# Design review of a nanobody against a CopC family protein

The surface this nanobody covers is a stretch of β-strands and neighboring loops on a copper resistance CopC family protein from Rhodobacterales. The strands present threonine, serine and leucine side chains beside several arginines. One loop offers a leucine and a proline, and another carries a pair of acidic residues.

Target sequence: MLKPLRRRTALLALAFCLAVPAFAHSKKEASSPADGATLSAAPEVITLTFDKPTTVTSIRLTGSDGTDHEVERRSPLTPATTFEATPAAIPAGSYIIEWRGLAEDGHPLQGTVSFSIQ

Starting nanobody sequence: EVQLVESGGGLVQPGGSLRLSCAASGGDFYLMIWGWFRQAPGKEREFVAAIKLSGNNPAYADSVKGRFTISADNSKNTAYLQMNSLKPEDTAVYYCAKAPLAGGIDWGQGTLVTVSS

Numbering is sequential along each chain and follows no antibody scheme. All structures and binding effects described here are computed, not measured.

At the start, binder Ile33 in CDR1 and Ala50 and Ala59 in CDR2 gather around target Leu77. In CDR3, binder Ala99 rests on target Thr57, binder Leu101 makes a backbone hydrogen bond to target Arg100, and binder Ile105 meets target Leu102. The binder's framework residues Phe37, Phe47 and Trp107 cover the target's turn from Glu104 to Gly106. Each candidate is built on the best design so far, called the parent, and compared with it.

## 1. N57E and G103N

Binder Asn57 grazes target Leu77, and binder Gly103 lies at the edge of target Pro108 and Gln110. When N57E and G103N are introduced, the predicted complex is tighter, and both are carried forward. Binder Glu57 keeps the same faint contact and Asn103 has no stable partner, so the contacts do not explain the gain.

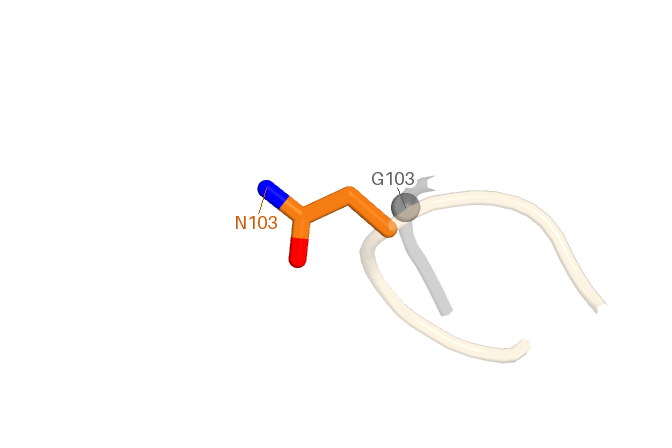
G103N is shown with the old side chain gray and the new one orange; target residues, blue in close-ups, are too distant to appear here. The close-ups each come from a single predicted structure, whose polar contacts are dashed; a bond that most other predictions lack is treated as absent in the text.

## 2. Y30F and A59S

Binder Tyr30 hydrogen bonds to target Arg60, while binder Ala59 sits against target Leu77 and Thr78. Modeling suggests that, with Y30F and A59S, the binder loses affinity, so the parent stays.

Binder Ser59 keeps the packing and adds a hydrogen bond to the target's Leu77 backbone. Binder Phe30, lacking the hydroxyl, loses the arginine. Binder Phe37 and Phe47 also come away from target Glu104, with Phe47 picking up target Thr78. Either loss could outweigh the new bond.

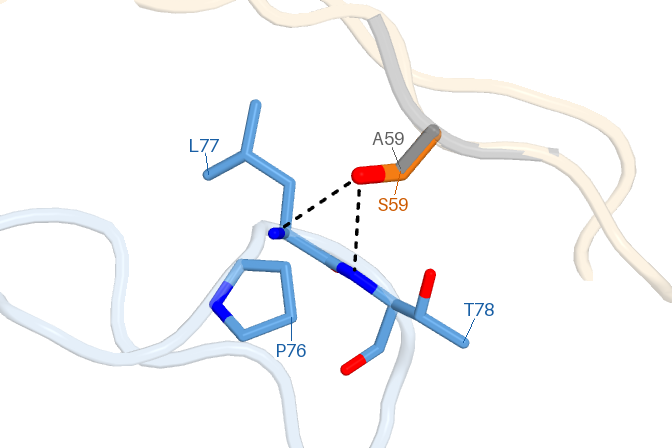
A59S is shown beside target Pro76, Leu77 and Thr78.

## 3. I51L, L101Y and I105H

Binder Ile51 brushes target Leu77, binder Leu101 has its backbone bond to target Arg100, and binder Ile105 now leans on target Pro108. According to the structural model, the three changes decrease binding, and none is kept.

Binder Leu51 remains peripheral, Tyr101 loses the bond and His105 finds no lasting contact. Binder Lys52 settles on target Leu77 but nears the like charge of target Arg73. A loosened CDR3 is a plausible cause.

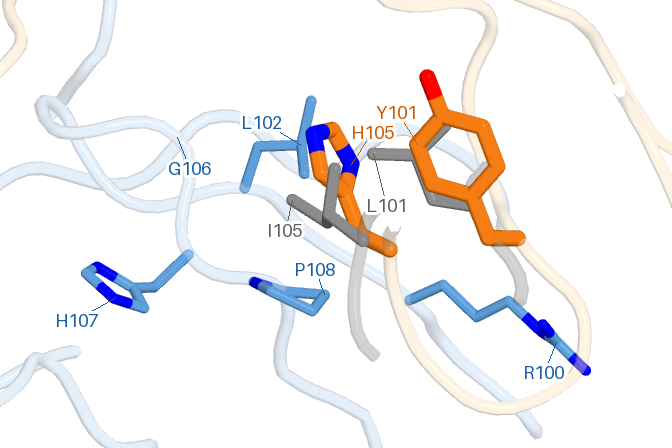
L101Y and I105H are shown with target Arg100, Leu102 and Pro108.

## 4. A50Q and L101T

Binder Ala50 lies against target Leu77, and binder Leu101 bonds to target Arg100. Introduced into this binder, A50Q and L101T are a large predicted setback and are dropped. The model cannot place the candidate reliably, so its contacts are unknown. Glutamine may be too long and polar for the space beside the target leucine, though the threonine could also be responsible.

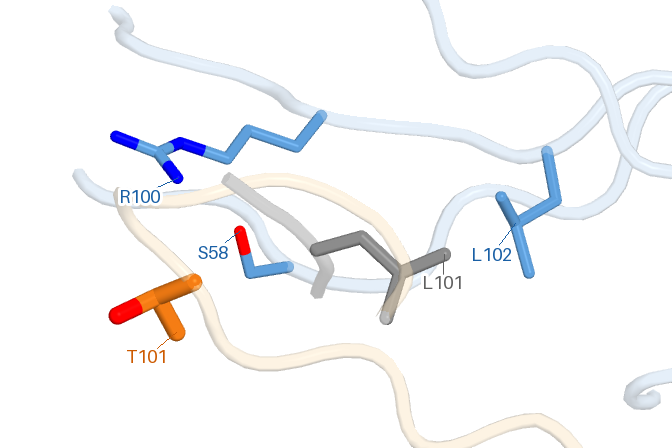
L101T is laid onto the parent's pose near target Ser58, Arg100 and Leu102.

## 5. A50G and I105L

Binder Ala50 and Ile105 make nonpolar contacts with target Leu77 and Pro108, respectively. When A50G and I105L are introduced, the predicted complex is much weaker, and the parent stands. No dependable pose emerges. Glycine removes a methyl group and frees the backbone, while leucine moves a branch point, so the fit may suffer at either patch.

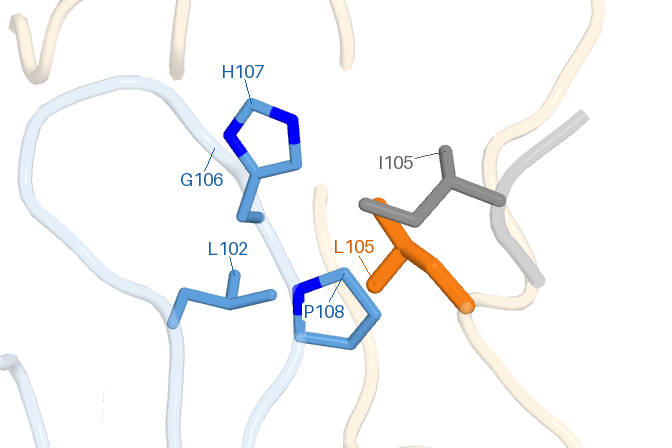
I105L is shown with target Leu102, Gly106, His107 and Pro108.

## 6. I33V and A59F

Binder Ile33 spans target Thr57 and Leu77, and binder Ala59 meets target Leu77 and Thr78. Modeling suggests that, with I33V and A59F, affinity falls sharply, and both are discarded. The binding arrangement is uncertain. Shortening one side chain and greatly enlarging another may spoil the fit around the target leucine they share.

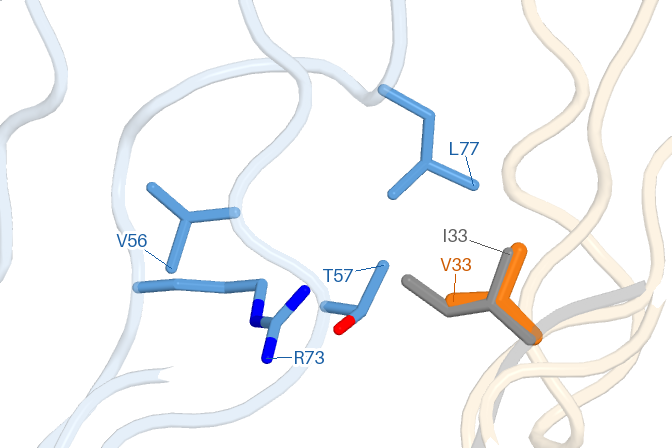
I33V is laid onto the parent's pose beside target Thr57, Arg73 and Leu77.

## 7. I33V and I105D

This candidate trims binder Ile33, which touches target Thr57 and Leu77, and replaces binder Ile105, which touches target Pro108. According to the structural model, the pair decreases binding, so the parent is retained. The pose is again too uncertain to read. A carboxylate is probably a poor partner for a proline ring, but its effect cannot be separated from the valine's.

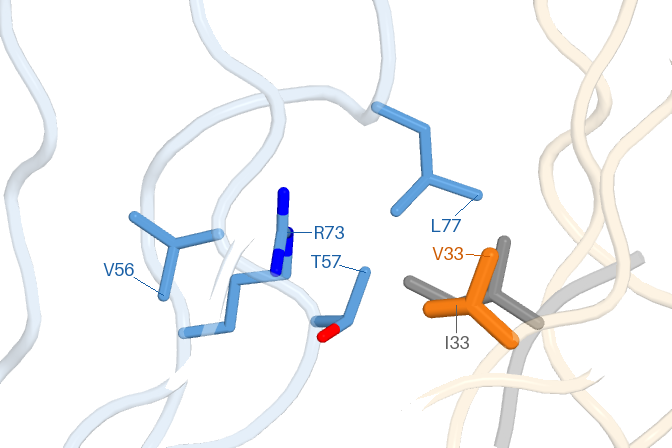
I33V is shown with target Val56, Thr57, Arg73 and Leu77.

## 8. A50E and I105N

Polar side chains replace binder Ala50, next to target Leu77, and binder Ile105, next to target Pro108. Introduced together, A50E and I105N are a major setback for predicted binding and are not kept. There is no trustworthy pose to inspect. Both new groups would likely give up water without finding hydrogen bond partners on these nonpolar side chains.

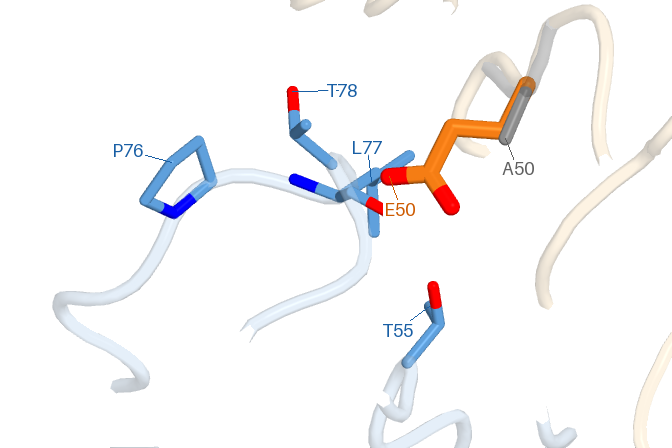
A50E is laid onto the parent's pose near target Thr55, Pro76, Leu77 and Thr78.

## 9. K52R, A102D and I105V

Binder Lys52 skims target Arg73 and Leu77, binder Ala102 just reaches target Arg100, and binder Ile105 rests on target Pro108. When the three changes are introduced, the modeled complex is tighter, and this candidate becomes the parent.

Binder Arg52 sits near the like charge of target Arg73, binder Asp102 hardly meets target Arg100, and binder Val105 lightly touches target Leu102 and Pro108. These contacts explain little, although an added negative charge may suit the arginine-rich strands.

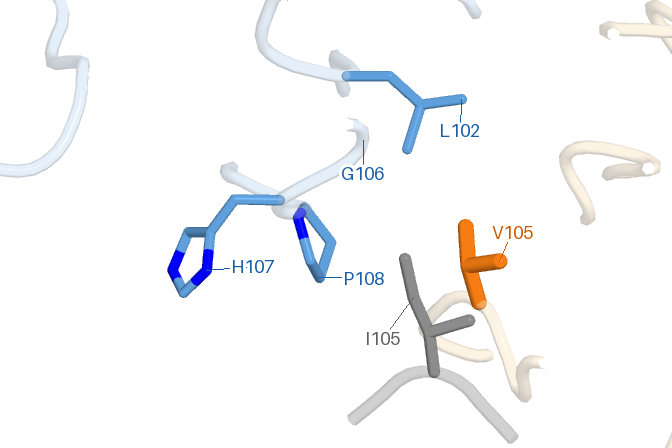
I105V is shown beside target Leu102, Gly106, His107 and Pro108.

## 10. E57F and L101Y

Binder Glu57 is in marginal contact with target Leu77, and binder Leu101 holds its backbone bond to target Arg100. Modeling suggests that, with E57F and L101Y, the binder loses affinity, and neither is adopted.

Binder Phe57 stays marginal. Binder Tyr101 lies on target Leu102 and Pro108 without the bond, and binder Met32 reaches target Ser58. The new packing apparently does not make up for the leucine's hold on the strand.

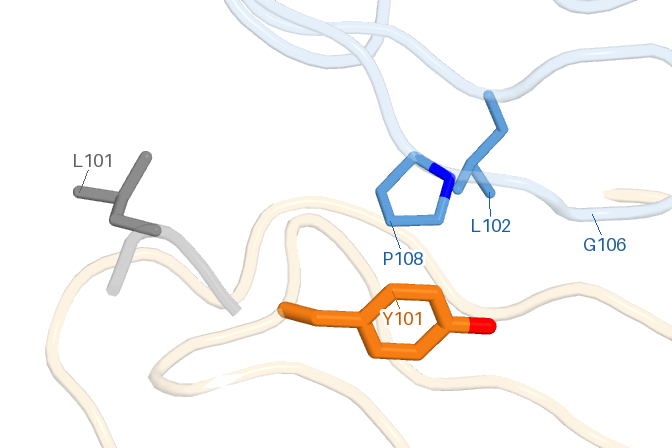
L101Y is shown near target Leu102, Gly106 and Pro108, with the parent laid onto the new pose.

## 11. A99V, L101D and V105D

In CDR3, binder Ala99 sits on target Thr57, binder Leu101 bonds to target Arg100, and binder Val105 grazes target Leu102 and Pro108. According to the structural model, these changes greatly decrease binding, and the parent stays.

Binder Val99 contacts target Thr57 and Arg100, binder Asp101 forms a salt bridge with that arginine, and binder Asp105 has no steady partner. The pose shifts, giving CDR1 and CDR2 new contacts but taking binder Phe37 off target Glu104, Asp105 and Gly106. That lost framework packing may cost more than the salt bridge returns.

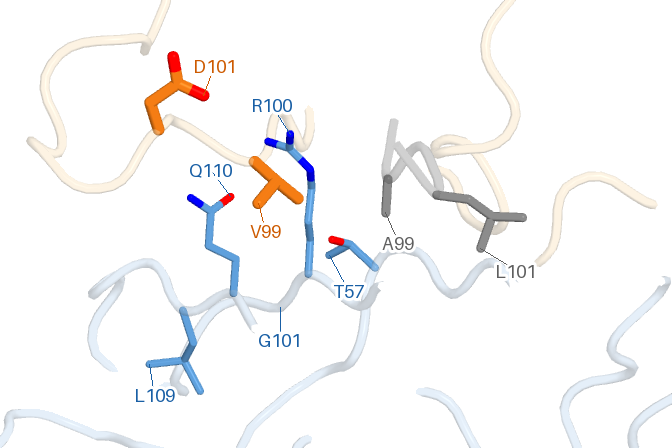
A99V and L101D are shown near target Thr57, Arg100 and Gln110, with the parent laid onto the new pose.

## 12. D102N

Binder Asp102 lies just within reach of target Arg100. Introduced alone, D102N is a predicted setback, so aspartate stays. Binder Asn102 makes no persistent contact, and binder Phe37 loses its packing against target Glu104. Because asparagine keeps the size but removes the charge, the result points to an electrostatic benefit from the aspartate.

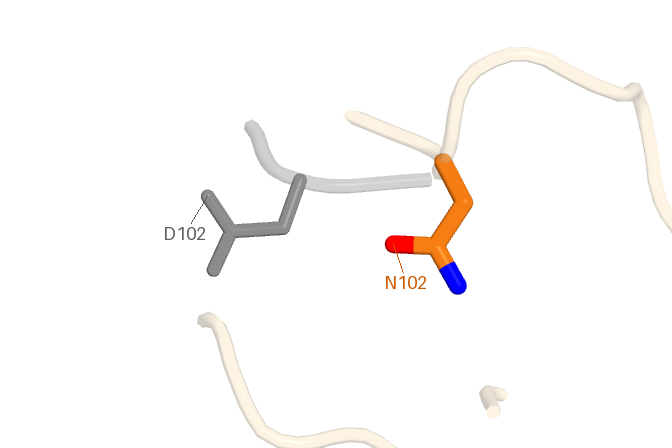
D102N is shown with the parent laid onto the new pose and no target residue near enough to draw.

## 13. M32A

Binder Met32, in CDR1, has no regular contact with the target. When M32A is introduced, the predicted complex is tighter, and the change is carried forward. Binder Ala32 has no regular contact either, so any benefit is presumably indirect, perhaps through the shape of the loop.

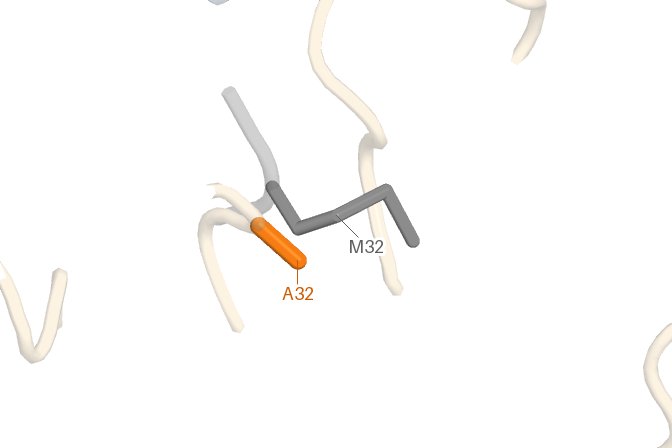
M32A is shown with no target residue in drawing range.

## 14. Y30P and P100D

In this parent, neither binder Tyr30 nor binder Pro100 consistently touches the target. Modeling suggests that, with Y30P and P100D, the binder gains affinity, and both join the parent. The new residues also lack steady contacts, leaving the gain unexplained. Adding a proline to CDR1 and removing one from CDR3 might alter how the loops present their other residues.

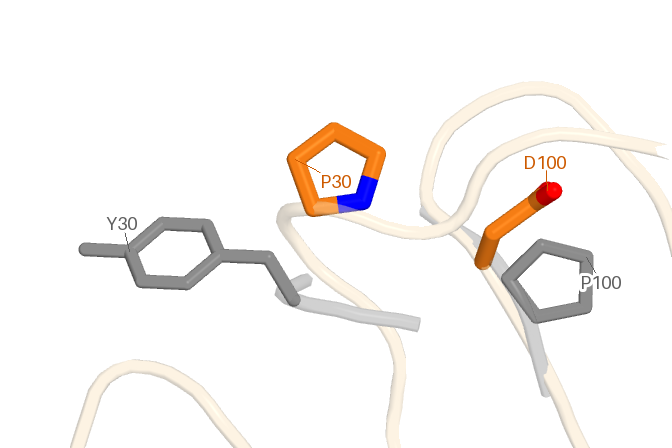
P100D and Y30P are shown, with no target residue close enough to appear.

## 15. I33Y and A99L

Binder Ile33 and Ala99 both rest on target Thr57, and the isoleucine also meets target Leu77. According to the structural model, I33Y and A99L strongly decrease binding, and the pair is rejected.

Binder Tyr33 keeps both contacts and hydrogen bonds to target Arg73 and the target's Thr57 backbone. Binder Leu99 touches target Thr57 and Leu102. These added contacts do not account for the loss, though two enlarged side chains may crowd the same threonine.

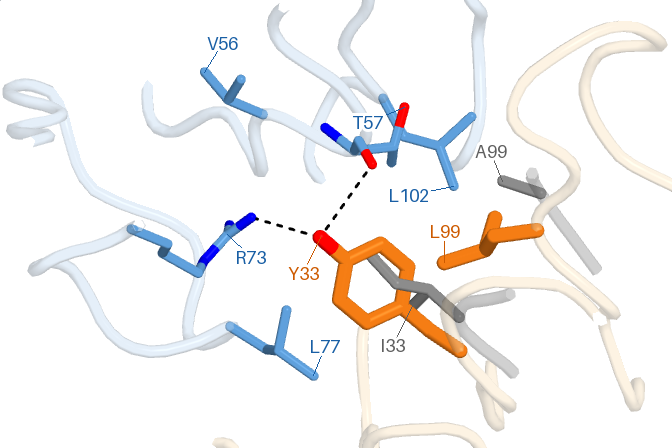
I33Y and A99L are shown with target Thr57, Arg73, Leu77 and Leu102.

## 16. L31N and I33Y

Binder Leu31 has no settled target contact, while binder Ile33 bridges target Thr57 and Leu77. Introduced into this binder, L31N and I33Y are a predicted improvement, and both are kept.

Binder Asn31 remains unengaged, but Tyr33 lies across target Thr55, Thr57 and Leu102. Binder Arg52 now packs against target Leu77, and binder Leu101 gains a backbone bond to target Ser58 and contact with target Glu98. Comparison with candidate 15 suggests that the tyrosine needs a small neighbor at binder position 99, although L31N may also contribute.

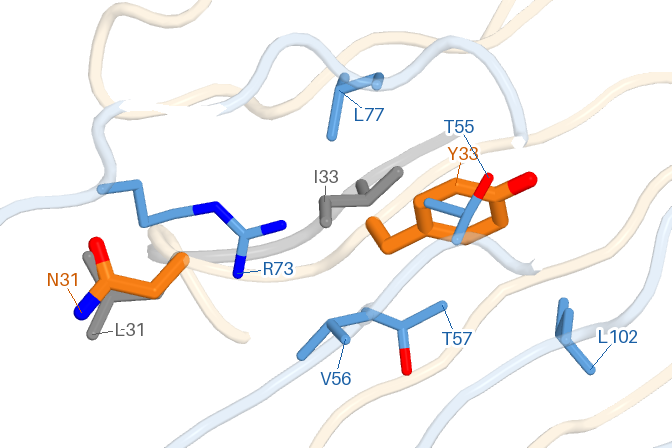
I33Y and L31N are shown with target Thr55, Thr57, Leu77 and Leu102.

## 17. Y33I and D102E

Binder Tyr33 covers target Thr55, Thr57 and Leu102, and binder Asp102 now forms a salt bridge with target Arg60. When Y33I and D102E are introduced, the modeled complex is weaker, and the parent stands.

Binder Glu102 preserves the salt bridge, while Ile33 returns to target Thr57 and Leu77. Binder Arg52 and Asn56 leave that leucine, and binder Leu101 loses its bond to target Ser58. This partly reverses candidate 16 and suggests that the tyrosine organizes nearby contacts, though a cost from the longer glutamate is not excluded.

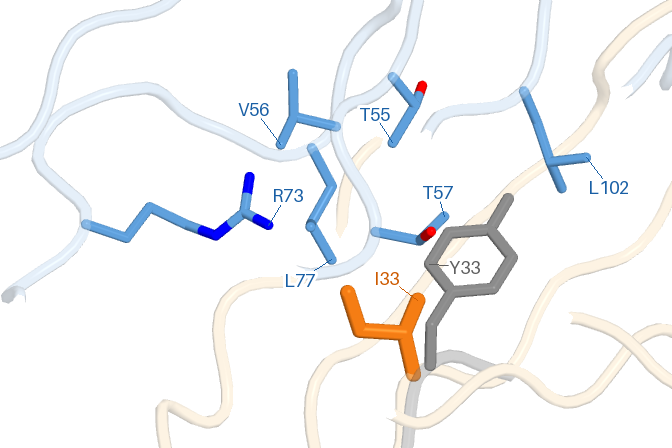
Y33I is shown beside target Thr55, Thr57, Leu77 and Leu102.

## 18. L101E and G104A

Binder Leu101 makes backbone bonds to target Ser58 and Arg100 and nestles among them and target Arg60, Glu98 and Trp99. Binder Gly104 only brushes target Arg100. Modeling suggests that, with L101E and G104A, the binder loses affinity, and both are dropped.

Binder Glu101 merely skims target Thr57, Ser58 and Ile59, and binder Ala104 stays peripheral. Binder Ala99 leaves target Thr57, while binder Trp107 gains target Leu102. Despite the nearby arginines, leucine's packing seems more useful here than a negative charge.

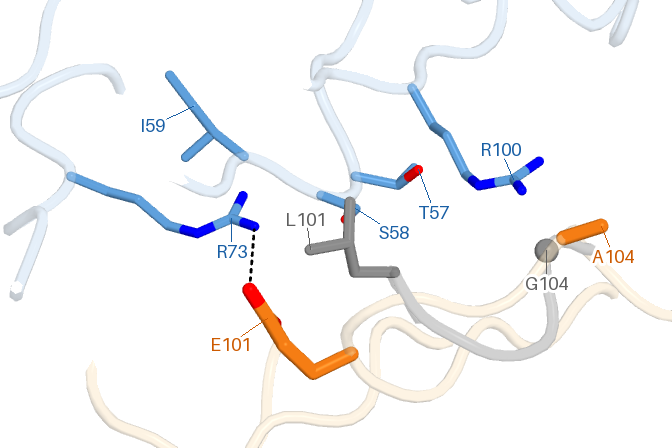
L101E and G104A are shown near target Thr57, Ser58, Ile59 and Arg100, with the parent laid onto the new pose.

## 19. Y33H, R52Q and V105G

Binder Tyr33 lies on target Thr55, Thr57 and Leu102. Binder Arg52 bonds to the target's Thr57 backbone and leans on target Arg73 and Leu77, while binder Val105 contacts target Leu102 and Pro108. According to the structural model, the three changes greatly decrease binding, and none is kept. The candidate cannot be positioned with confidence. All three side chains shrink, which may remove support from several patches at once.

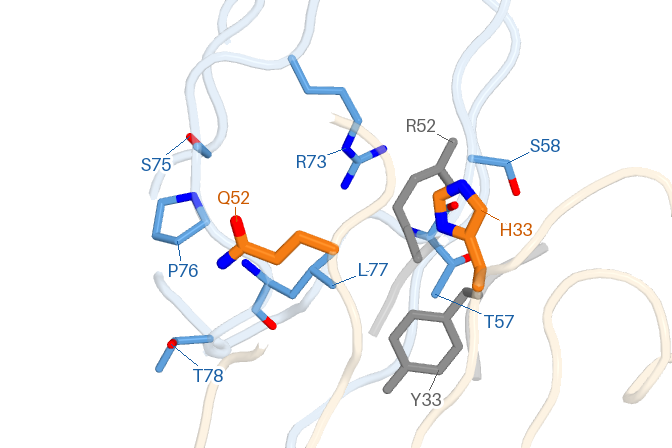
Y33H and R52Q are laid onto the parent's pose near target Thr57, Arg73 and Leu77.

## The best design and what the target favors

Candidate 16 is the best design, with a confidently modeled interface and far better predicted binding than the start. It carries Y30P, L31N, M32A, I33Y, K52R, N57E, P100D, A102D, G103N and I105V.

Final sequence: EVQLVESGGGLVQPGGSLRLSCAASGGDFPNAYWGWFRQAPGKEREFVAAIRLSGNEPAYADSVKGRFTISADNSKNTAYLQMNSLKPEDTAVYYCAKADLDNGVDWGQGTLVTVSS

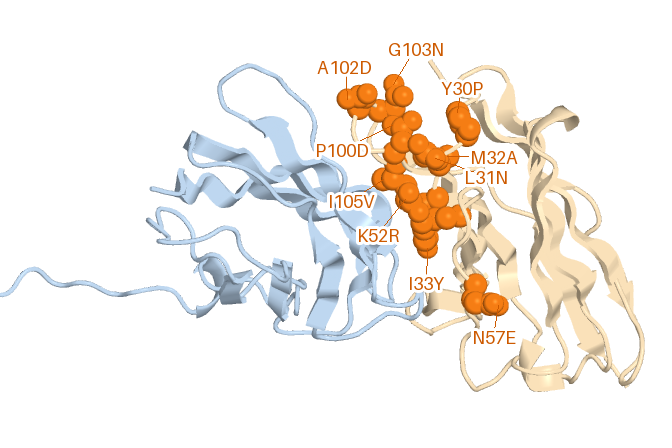
The whole final complex is shown with the target pale blue, the binder pale orange and the side chains that differ from the start as orange spheres.

On the target's strands, the predictions favor tyrosine at binder position 33, over target Thr55, Thr57 and Leu102, with a small alanine at binder position 99. They favor leucine at binder position 101, combining packing with backbone bonds to target Ser58 and Arg100, and aspartate at binder position 102, facing target Arg60. A compact nonpolar valine at binder position 105 suits target Leu102 and Pro108.

Around target Leu77, they favor binder Ala50 and Ala59, with the long binder Arg52 reaching the target's Thr57 backbone. The binder's framework residues Phe37, Arg45, Phe47 and Trp107 cover the acidic turn. They are never varied, but losing their contacts accompanies weaker predicted binding.

In the binder, the predictions discourage resizing Ala50 or Ala59, enlarging positions 33 and 99 together, replacing Leu101 with aromatic or polar residues, and making position 105 polar. Most of these preferences rest on combined changes; only those for binder Ala32 over methionine and Asp102 over asparagine are isolated. An extra hydrogen bond or salt bridge is not favored here when it comes at the expense of existing packing.